# Editing an antibody Fv against an HTH domain protein

The target is a DNA binding HTH domain-containing protein from Acidobacteriota.

Target sequence, possibly a single domain: MKEQSLNGRMGALVDELVHRGLTLEQARREFERQFIVASLRSNDGNVGRSAKSLGIHRNTLRNKVANLGIETEDYAARRQRGVGQRRSRRASSASEA

Starting Fv, numbered sequentially along each chain: VH: QVQLQESGPGLVKPSETLSLTCTVSGFSISSRFYHWVRQAPGKGLEWLGVIEPDGNTNYNTPFTSRLTISVDTSKNQFSLKLSSVTAADTAVYYCARGGTSGFRHWGQGTLVTVSS VL: EIVLTQSPDFQSVTPKEKVTITCRASQSLLSGFHWYQQKPDQSPKLLIKHGSELQSGIPSRFSGSGSGTDFTLTINSLEAEDAATYYCQQTEQYPPTFGQGTKLEIK

A model of the two together, with the target as the first chain:
């Protein structure tokens, strides 16, 4: 059997959102949030690489992350999982100041 | 790791201005959303307002005439001023960081009592 | 403004039992819904964001479910340390609002 196409799956999702009475702005904001989160996951929380993947400037992504309340530390790579956590971003923030 | 700490007087007289400061450590204040939330004794949580990364504010409607939230980026602090206080303003005041993904970081809270 | 109504207001529970707390929103929410725990004399602690995403360091006996207007916090096999007040919150639109709280006590 053929799998439902990407456009078909997107249409089904949109129909459900409309059926539940969600506004266009709610849907737009949630899609943007999930798209950004997916990019951060693929890039181990790195904002610069994520912005490049999304096709937007790093400062634009930084503003969107802040506005959406996304904690980029939640998406840090597990490759260093021997210690089980991501180090604080304090060094990065200090270097940007 | 981000840490928030409220400071300021614990006692304020009626009609005066309640003034609190939240000190942020471990992260630069200028790139996130910072909130004031209060809780009257035995009651629930009440959101007061936010200062946004661009310096704009959004205040809960009942407080728009009395509330000022400001930021001092050089000290990594943001502040609350609530004018013309009454006994109804007695509460634990919390500072918090967060946005549409919830408020992940909170200060310990500071009790402010409004009493003559 | 979006009103959140929790149920029940108070529940006394025996350890190891399952606890269910509900929160109803006055308007449909998409992802701007969260659960907090607050123990006496402490600040609120984020347990679950976006309805079902368990925060790091929160025991797996906590889970969240629901969508739209009806959300549920579940504690499987309650422990004594779970005695607290629980709040739901929406951040979908300004002003962010909290439910009135649900106090859990241990029998």

All structures and binding effects here are inferred by computation, not observed in experiments.

## Design 1

What happens when the starting Fv takes heavy Ser31 to Tyr in CDR-H1 and heavy Arg104 to Met in CDR-H3?

Prediction: The effect is neutral, so the starting Fv remains the working design. Heavy Met104 gives up arginine's salt bridge to target Asp74 and its packing against Glu71, while heavy position 31 still only grazes target Ala66. New salt bridges from heavy Arg32 to target Glu71 and Glu73 may compensate.

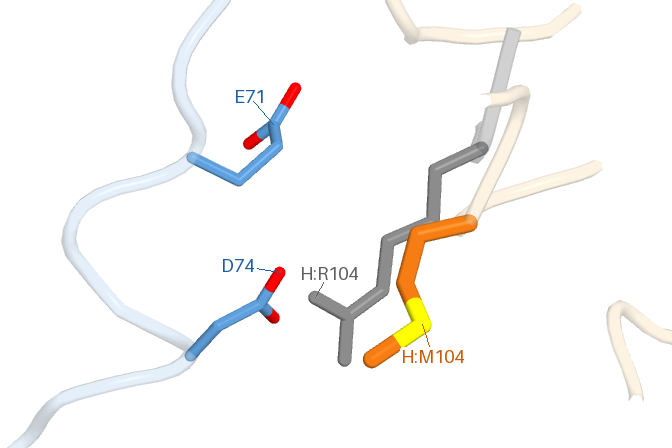
Heavy Arg104 to Met, with the old side chain gray, the new one orange, and target Glu71 and Asp74 blue. Dashes in these pictures mark polar contacts in a single prediction; the description keeps to bonds found in a majority of the models.

## Design 2

What comes of heavy Phe27 to Tyr in CDR-H1 with light Ser31 to Asp in CDR-L1?

Prediction: The effect is negative, and no reliable pose emerges. Light Ser31 hydrogen bonds to target Glu30 and Arg33, so an aspartate there might be repelled by the glutamate. Heavy Phe27 has no consistent contact to lose, though its edit could still contribute.

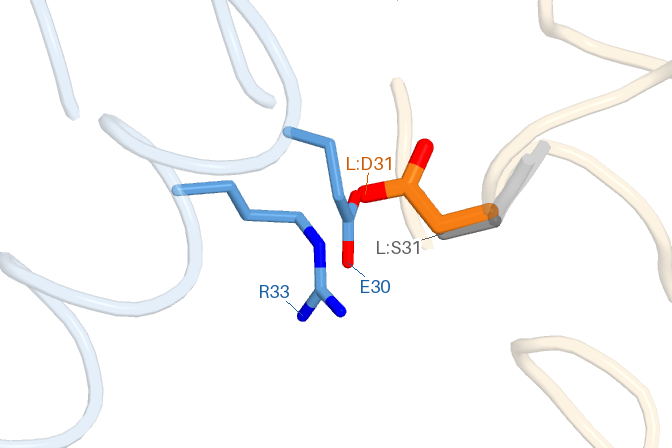
Light Ser31 to Asp, overlaid on the working design's pose beside target Glu30 and Arg33.

## Design 3

How does light Glu92 to Gln in CDR-L3 fare alone?

Prediction: It makes little difference and is not kept. The glutamate's hydrogen bond to target Gln26 gives way to a backbone hydrogen bond with target Arg29. Light Gln93 now bonds to target Gln26, which may even out the exchange.

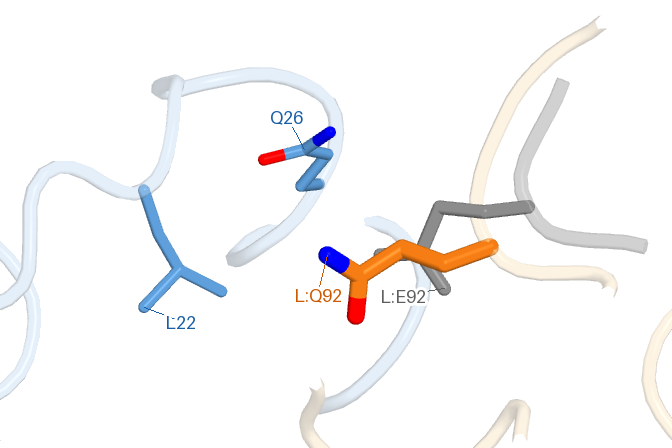
Light Glu92 to Gln near target Leu22 and Gln26.

## Design 4

What follows from heavy Phe33 to Tyr in CDR-H1 and light His50 to Ser in CDR-L2?

Prediction: The net effect is neutral. Heavy Tyr33 still rests against target Ala66 and Asn67 and adds a hydrogen bond to the latter's backbone. Light Ser50 loses histidine's packing and hydrogen bond with target Arg33. The pose shifts, and gain and loss may cancel.

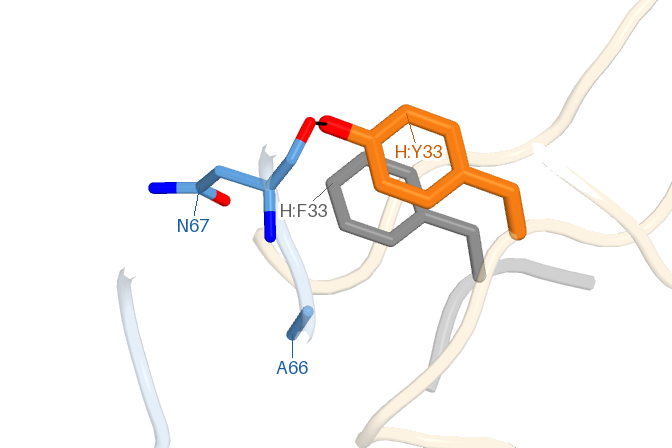
Heavy Phe33 to Tyr beside target Ala66 and Asn67.

## Design 5

What is the effect of heavy His105 to Phe in CDR-H3 plus light Leu30 to Asn in CDR-L1?

Prediction: It is strongly negative, and the Fv cannot be placed with confidence. Light Leu30 lies against target Leu22 and Glu30, whereas heavy His105 only brushes target Glu71. Losing a hydrophobic contact to a polar amide is a plausible cause, but the edits are not separated.

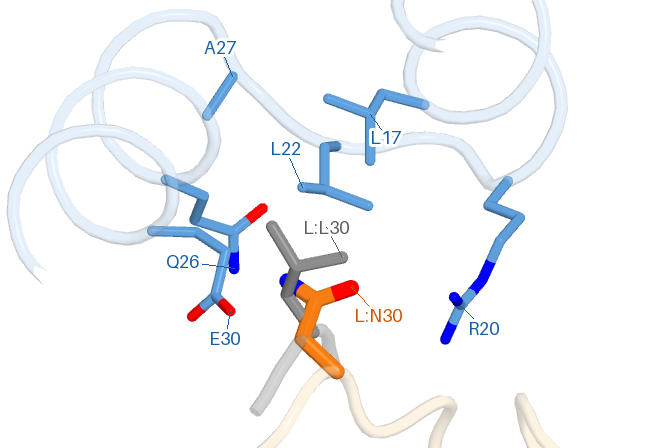
Light Leu30 to Asn among target Leu17, Leu22 and Glu30.

## Design 6

How does CDR-L1 respond to light Ser28 to Thr and light Leu30 to Phe?

Prediction: Modelled binding is about unchanged. Light Phe30 keeps leucine's partners and also reaches target Leu17 and Ala27, suggesting room for another hydrophobic side chain. Against that, light Thr28 lacks serine's backbone hydrogen bond to target Gln26, and light Ser31 loses its bond to target Arg33.

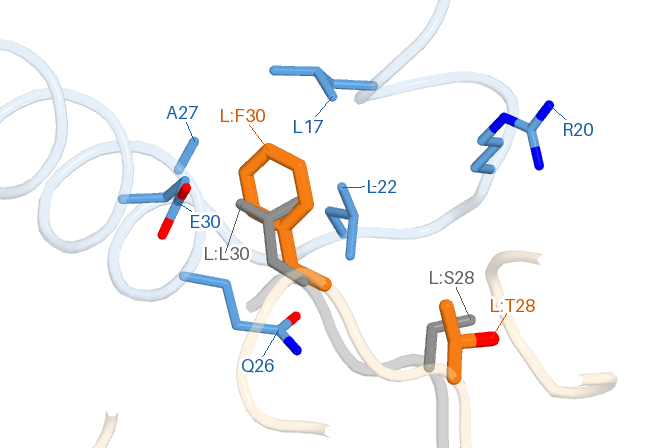
Light Leu30 to Phe and Ser28 to Thr, with target Leu17, Leu22, Gln26 and Ala27.

## Design 7

What do heavy Thr100 to Ser in CDR-H3 and light Gln55 to Leu in CDR-L2 do?

Prediction: Their effect is neutral, and the starting Fv is still the working design. Heavy Ser100 preserves the hydrogen bond to the backbone of target Leu68, so threonine's methyl group seems dispensable. Light Leu55 only skims target Asp74, where glutamine has no lasting contact.

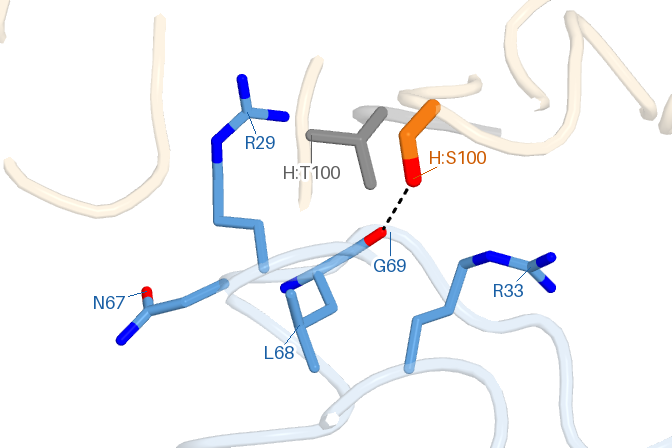
Heavy Thr100 to Ser near target Asn67, Leu68 and Gly69.

## Design 8

What if light Ser28 to Trp in CDR-L1 accompanies light Glu92 to Gln in CDR-L3?

Prediction: The effect is positive, and both edits enter the working design. The pose shifts as both positions give up hydrogen bonds to target Gln26. Light Gln92 now packs against that residue, and light Trp28 settles on target Arg20 and Leu22, whose long and nonpolar side chains, respectively, suit a broad indole ring. Since the glutamine edit is neutral alone, tryptophan is the likelier source of the gain.

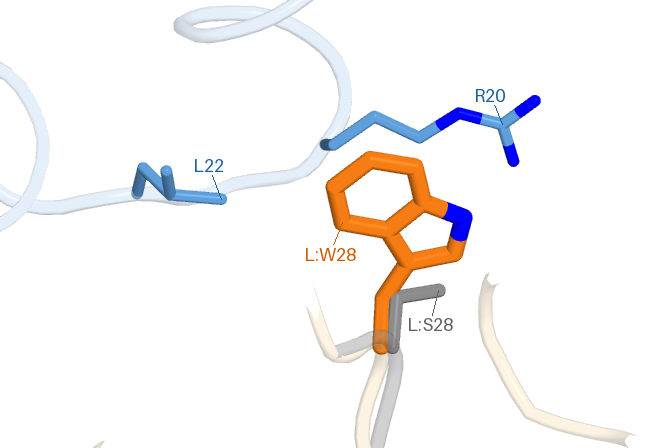
Light Ser28 to Trp by target Arg20 and Leu22, with the old binder overlaid on the new pose.

## Design 9

Where do heavy Thr100 to Ser and light Trp28 to Ser lead?

Prediction: The pair has a negative effect. Heavy Ser100 again holds the backbone of target Leu68, but light Ser28 packs only against target Arg20, no longer covering Leu22. That lost hydrophobic contact probably explains the decline.

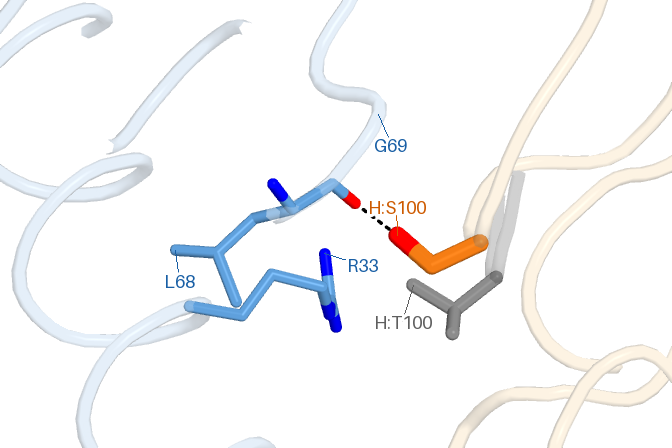
Heavy Thr100 to Ser with target Arg33, Leu68 and Gly69.

## Design 10

How do heavy Ser31 to Phe in CDR-H1 and light Leu30 to His in CDR-L1 fare?

Prediction: A large negative effect results, with no dependable pose. Light Leu30 in the working design nestles against target Leu17, Leu22 and Glu30, a partly hydrophobic patch that may disfavor the more polar histidine. Heavy Ser31 scarcely meets target Ala66, though added bulk there could share the blame.

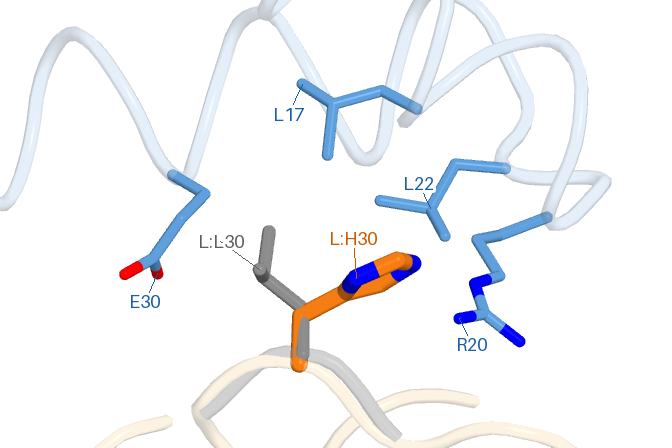
Light Leu30 to His, overlaid on the working design's pose near target Leu17, Leu22 and Glu30.

## Design 11

What about heavy Arg104 to Pro in CDR-H3 together with light Trp28 to Ser?

Prediction: The effect on modelled binding is negative. Heavy Pro104 rests on target Glu71 but cannot replace the salt bridge to Asp74. Light Ser28 retains target Arg20 and loses the packing on Leu22. Either loss could matter.

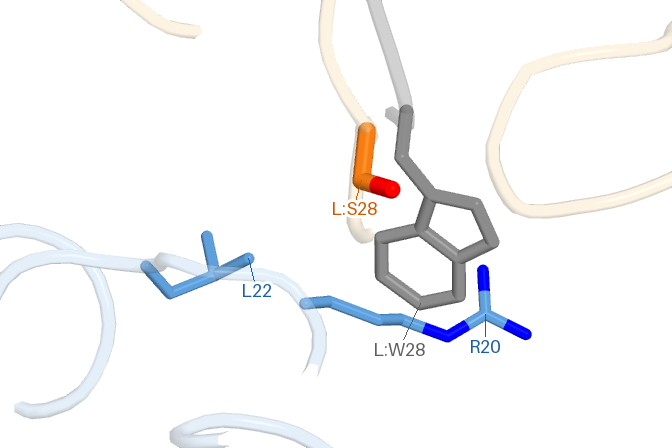
Light Trp28 to Ser beside target Arg20 and Leu22.

## Design 12

What does light Leu30 to Tyr do by itself?

Prediction: Its effect is negative, so leucine stays. The tyrosine keeps target Leu22 and Glu30 but trades Leu17 for Gln26. Because phenylalanine is tolerated in design 6, the polar hydroxyl may be the difficulty, although the neighboring light position 28 also differs between those designs.

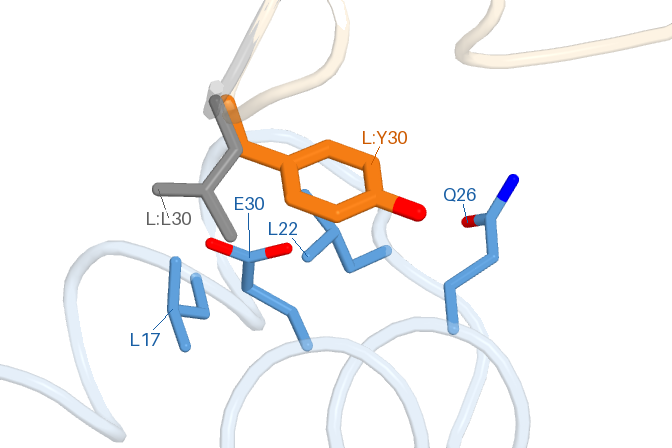
Light Leu30 to Tyr among target Leu17, Leu22, Gln26 and Glu30.

## Design 13

What results from heavy Ser101 to Ile in CDR-H3 and light Ser31 to Leu in CDR-L1?

Prediction: The outcome is sharply negative and the pose uncertain. Leucine cannot supply the side-chain hydrogen bond that light Ser31 makes to target Glu30. Heavy Ser101 just reaches target Gly69, where a branched isoleucine might crowd the backbone. Each edit's share is unknown.

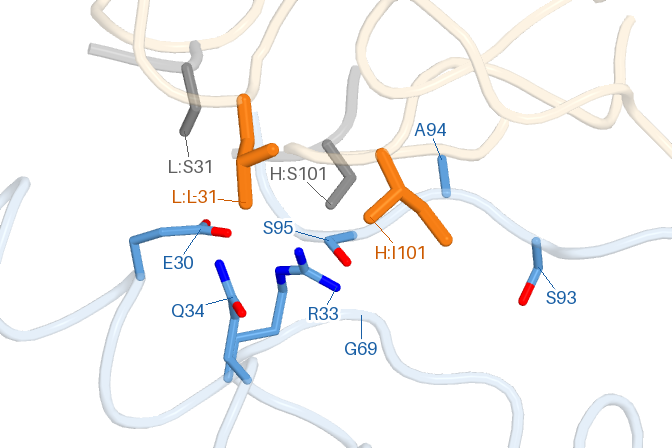
Heavy Ser101 to Ile and light Ser31 to Leu, with target Glu30, Arg33 and Gly69.

## Design 14

How does heavy Pro53 to Ile in CDR-H2 affect the Fv?

Prediction: The effect is positive, and isoleucine joins the working design. Both residues make only glancing contact with target Ala66 and Asn67, so the contacts do not explain the gain. Removing proline's backbone constraint may let the loop sit more favorably.

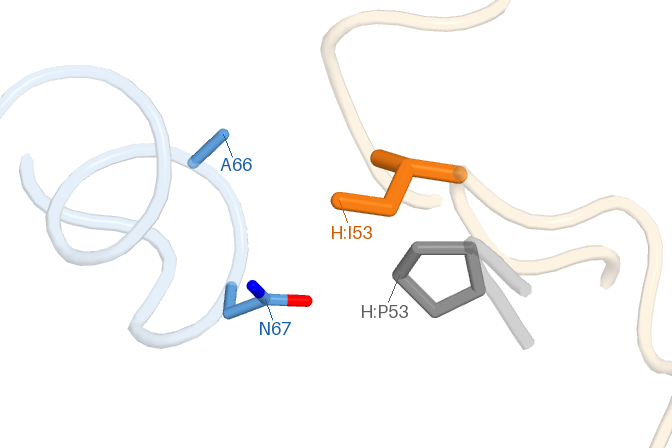
Heavy Pro53 to Ile near target Ala66 and Asn67.

## Design 15

What happens with heavy Arg104 to Tyr as the sole edit?

Prediction: This has a negative effect, and arginine is retained. Tyrosine still leans on target Glu71, but a hydrogen bond to target Asp74 replaces salt bridges to Glu73 and Asp74. Positive charge appears useful against this acidic stretch. Methionine's neutral result in design 1 may reflect an arginine less engaged there and fuller compensation by heavy Arg32, which here gains a bridge only to target Glu71.

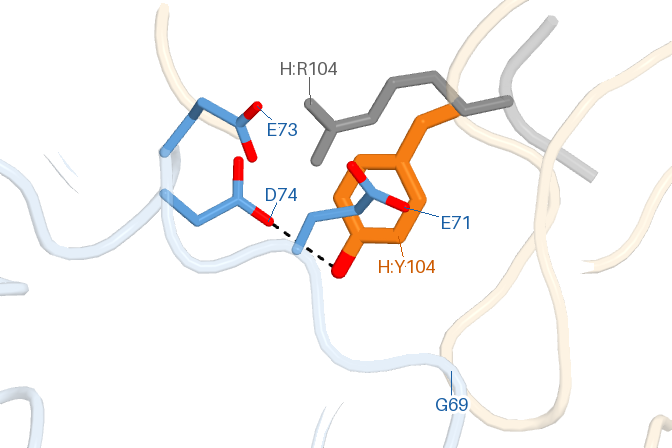
Heavy Arg104 to Tyr facing target Glu71, Glu73 and Asp74.

## Design 16

What does light Trp28 to Ser do with no other edit?

Prediction: The effect is negative, so tryptophan stays. Serine hardly reaches target Arg20 and Leu22, where the indole packs. New contacts from heavy Phe33 to target Ala66 and heavy Ile53 to target Asn63 apparently fail to compensate. This isolates the tryptophan's contribution to predicted binding.

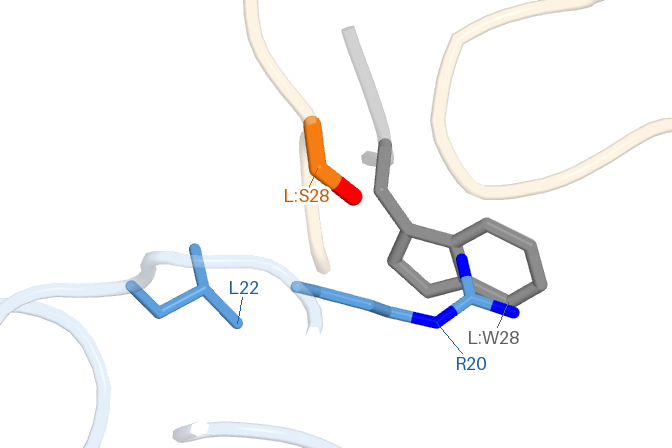
Light Trp28 to Ser next to target Arg20 and Leu22.

## Design 17

How does CDR-H1 take heavy Phe27 to Trp and heavy Ile29 to Val?

Prediction: Together they have a positive effect, and both are carried forward. In the preceding working design, heavy Phe27 lies against target Ala94 and Ser95, while its replacement only brushes target Ser93 and Ser95. Heavy position 29 has no stable contact either way. The contacts leave the gain unexplained, and neither edit can be credited alone.

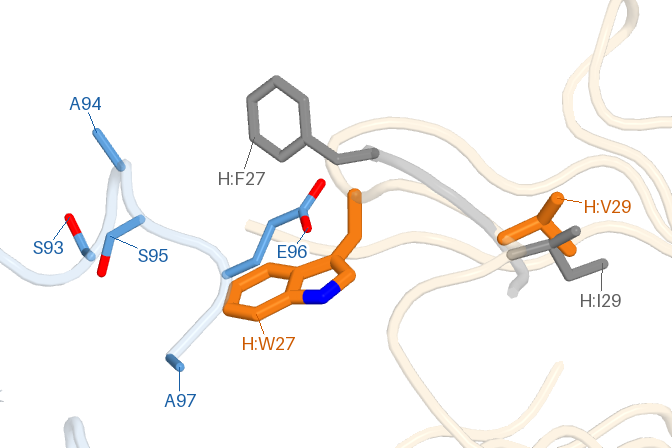
Heavy Phe27 to Trp and Ile29 to Val, with target Ser93, Ala94 and Ser95.

## Design 18

What follows heavy Ser101 to Asn in CDR-H3 with light Leu30 to Asp in CDR-L1?

Prediction: The effect is strongly negative, no trustworthy pose is found, and neither edit is kept. Aspartate would put a charge against target Leu17 and Leu22, next to the like-charged Glu30. Asparagine might also fit poorly where heavy Ser101 lightly meets target Arg33, Leu68 and Gly69.

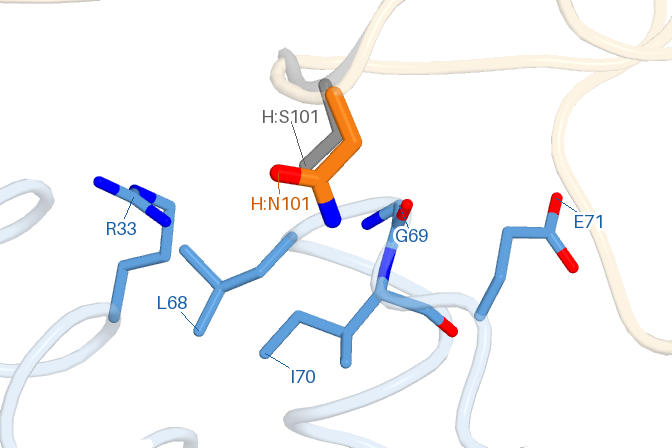
Heavy Ser101 to Asn, overlaid on the working design's pose near target Arg33, Leu68 and Gly69.

## Which design comes out best?

Design 17 is predicted to be far better than the start, with a confidently modelled interface. It carries heavy Phe27 to Trp, Ile29 to Val and Pro53 to Ile, along with light Ser28 to Trp and Glu92 to Gln.

Final Fv: VH: QVQLQESGPGLVKPSETLSLTCTVSGWSVSSRFYHWVRQAPGKGLEWLGVIEIDGNTNYNTPFTSRLTISVDTSKNQFSLKLSSVTAADTAVYYCARGGTSGFRHWGQGTLVTVSS VL: EIVLTQSPDFQSVTPKEKVTITCRASQWLLSGFHWYQQKPDQSPKLLIKHGSELQSGIPSRFSGSGSGTDFTLTINSLEAEDAATYYCQQTQQYPPTFGQGTKLEIK

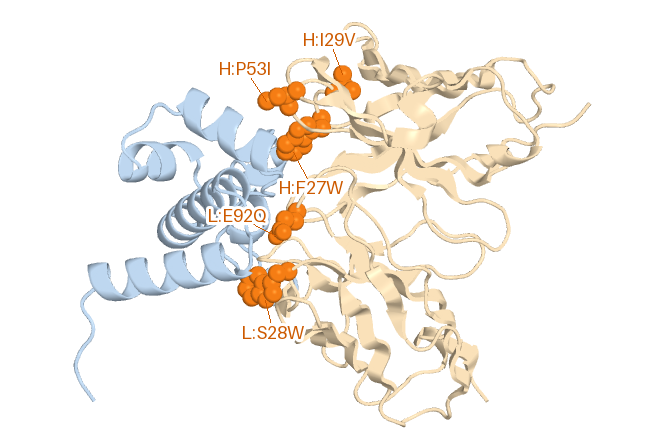
The final complex, with the target pale blue, the binder pale orange, and side chains that differ from the start as orange spheres.

## What does this target want from a binder?

On the light chain, the predictions favor tryptophan at position 28 over target Arg20 and Leu22, and leucine at position 30 against target Leu17, Leu22 and Glu30. Polar contacts surround these: light Ser31 with target Glu30, light His50 with target Arg33, and light Gln92 and Gln93 with target Gln26.

For the target's acidic Glu71, Glu73 and Asp74, they favor basic partners, supplied by heavy Arg97, heavy Arg104 and light Lys49. A small hydroxyl side chain at heavy position 100 suits the backbone of target Leu68, while heavy Arg32, Phe33 and Ile53 cover target Ala66 and Asn67. Heavy Trp27 and Val29 are favored as a pair, for unclear reasons.

The predictions argue against shrinking light Trp28 to serine, or placing tyrosine at light position 30 or heavy position 104. On the evidence of paired edits only, they also discourage asparagine, histidine or aspartate at light position 30, and larger replacements for light Ser31 or heavy Ser101.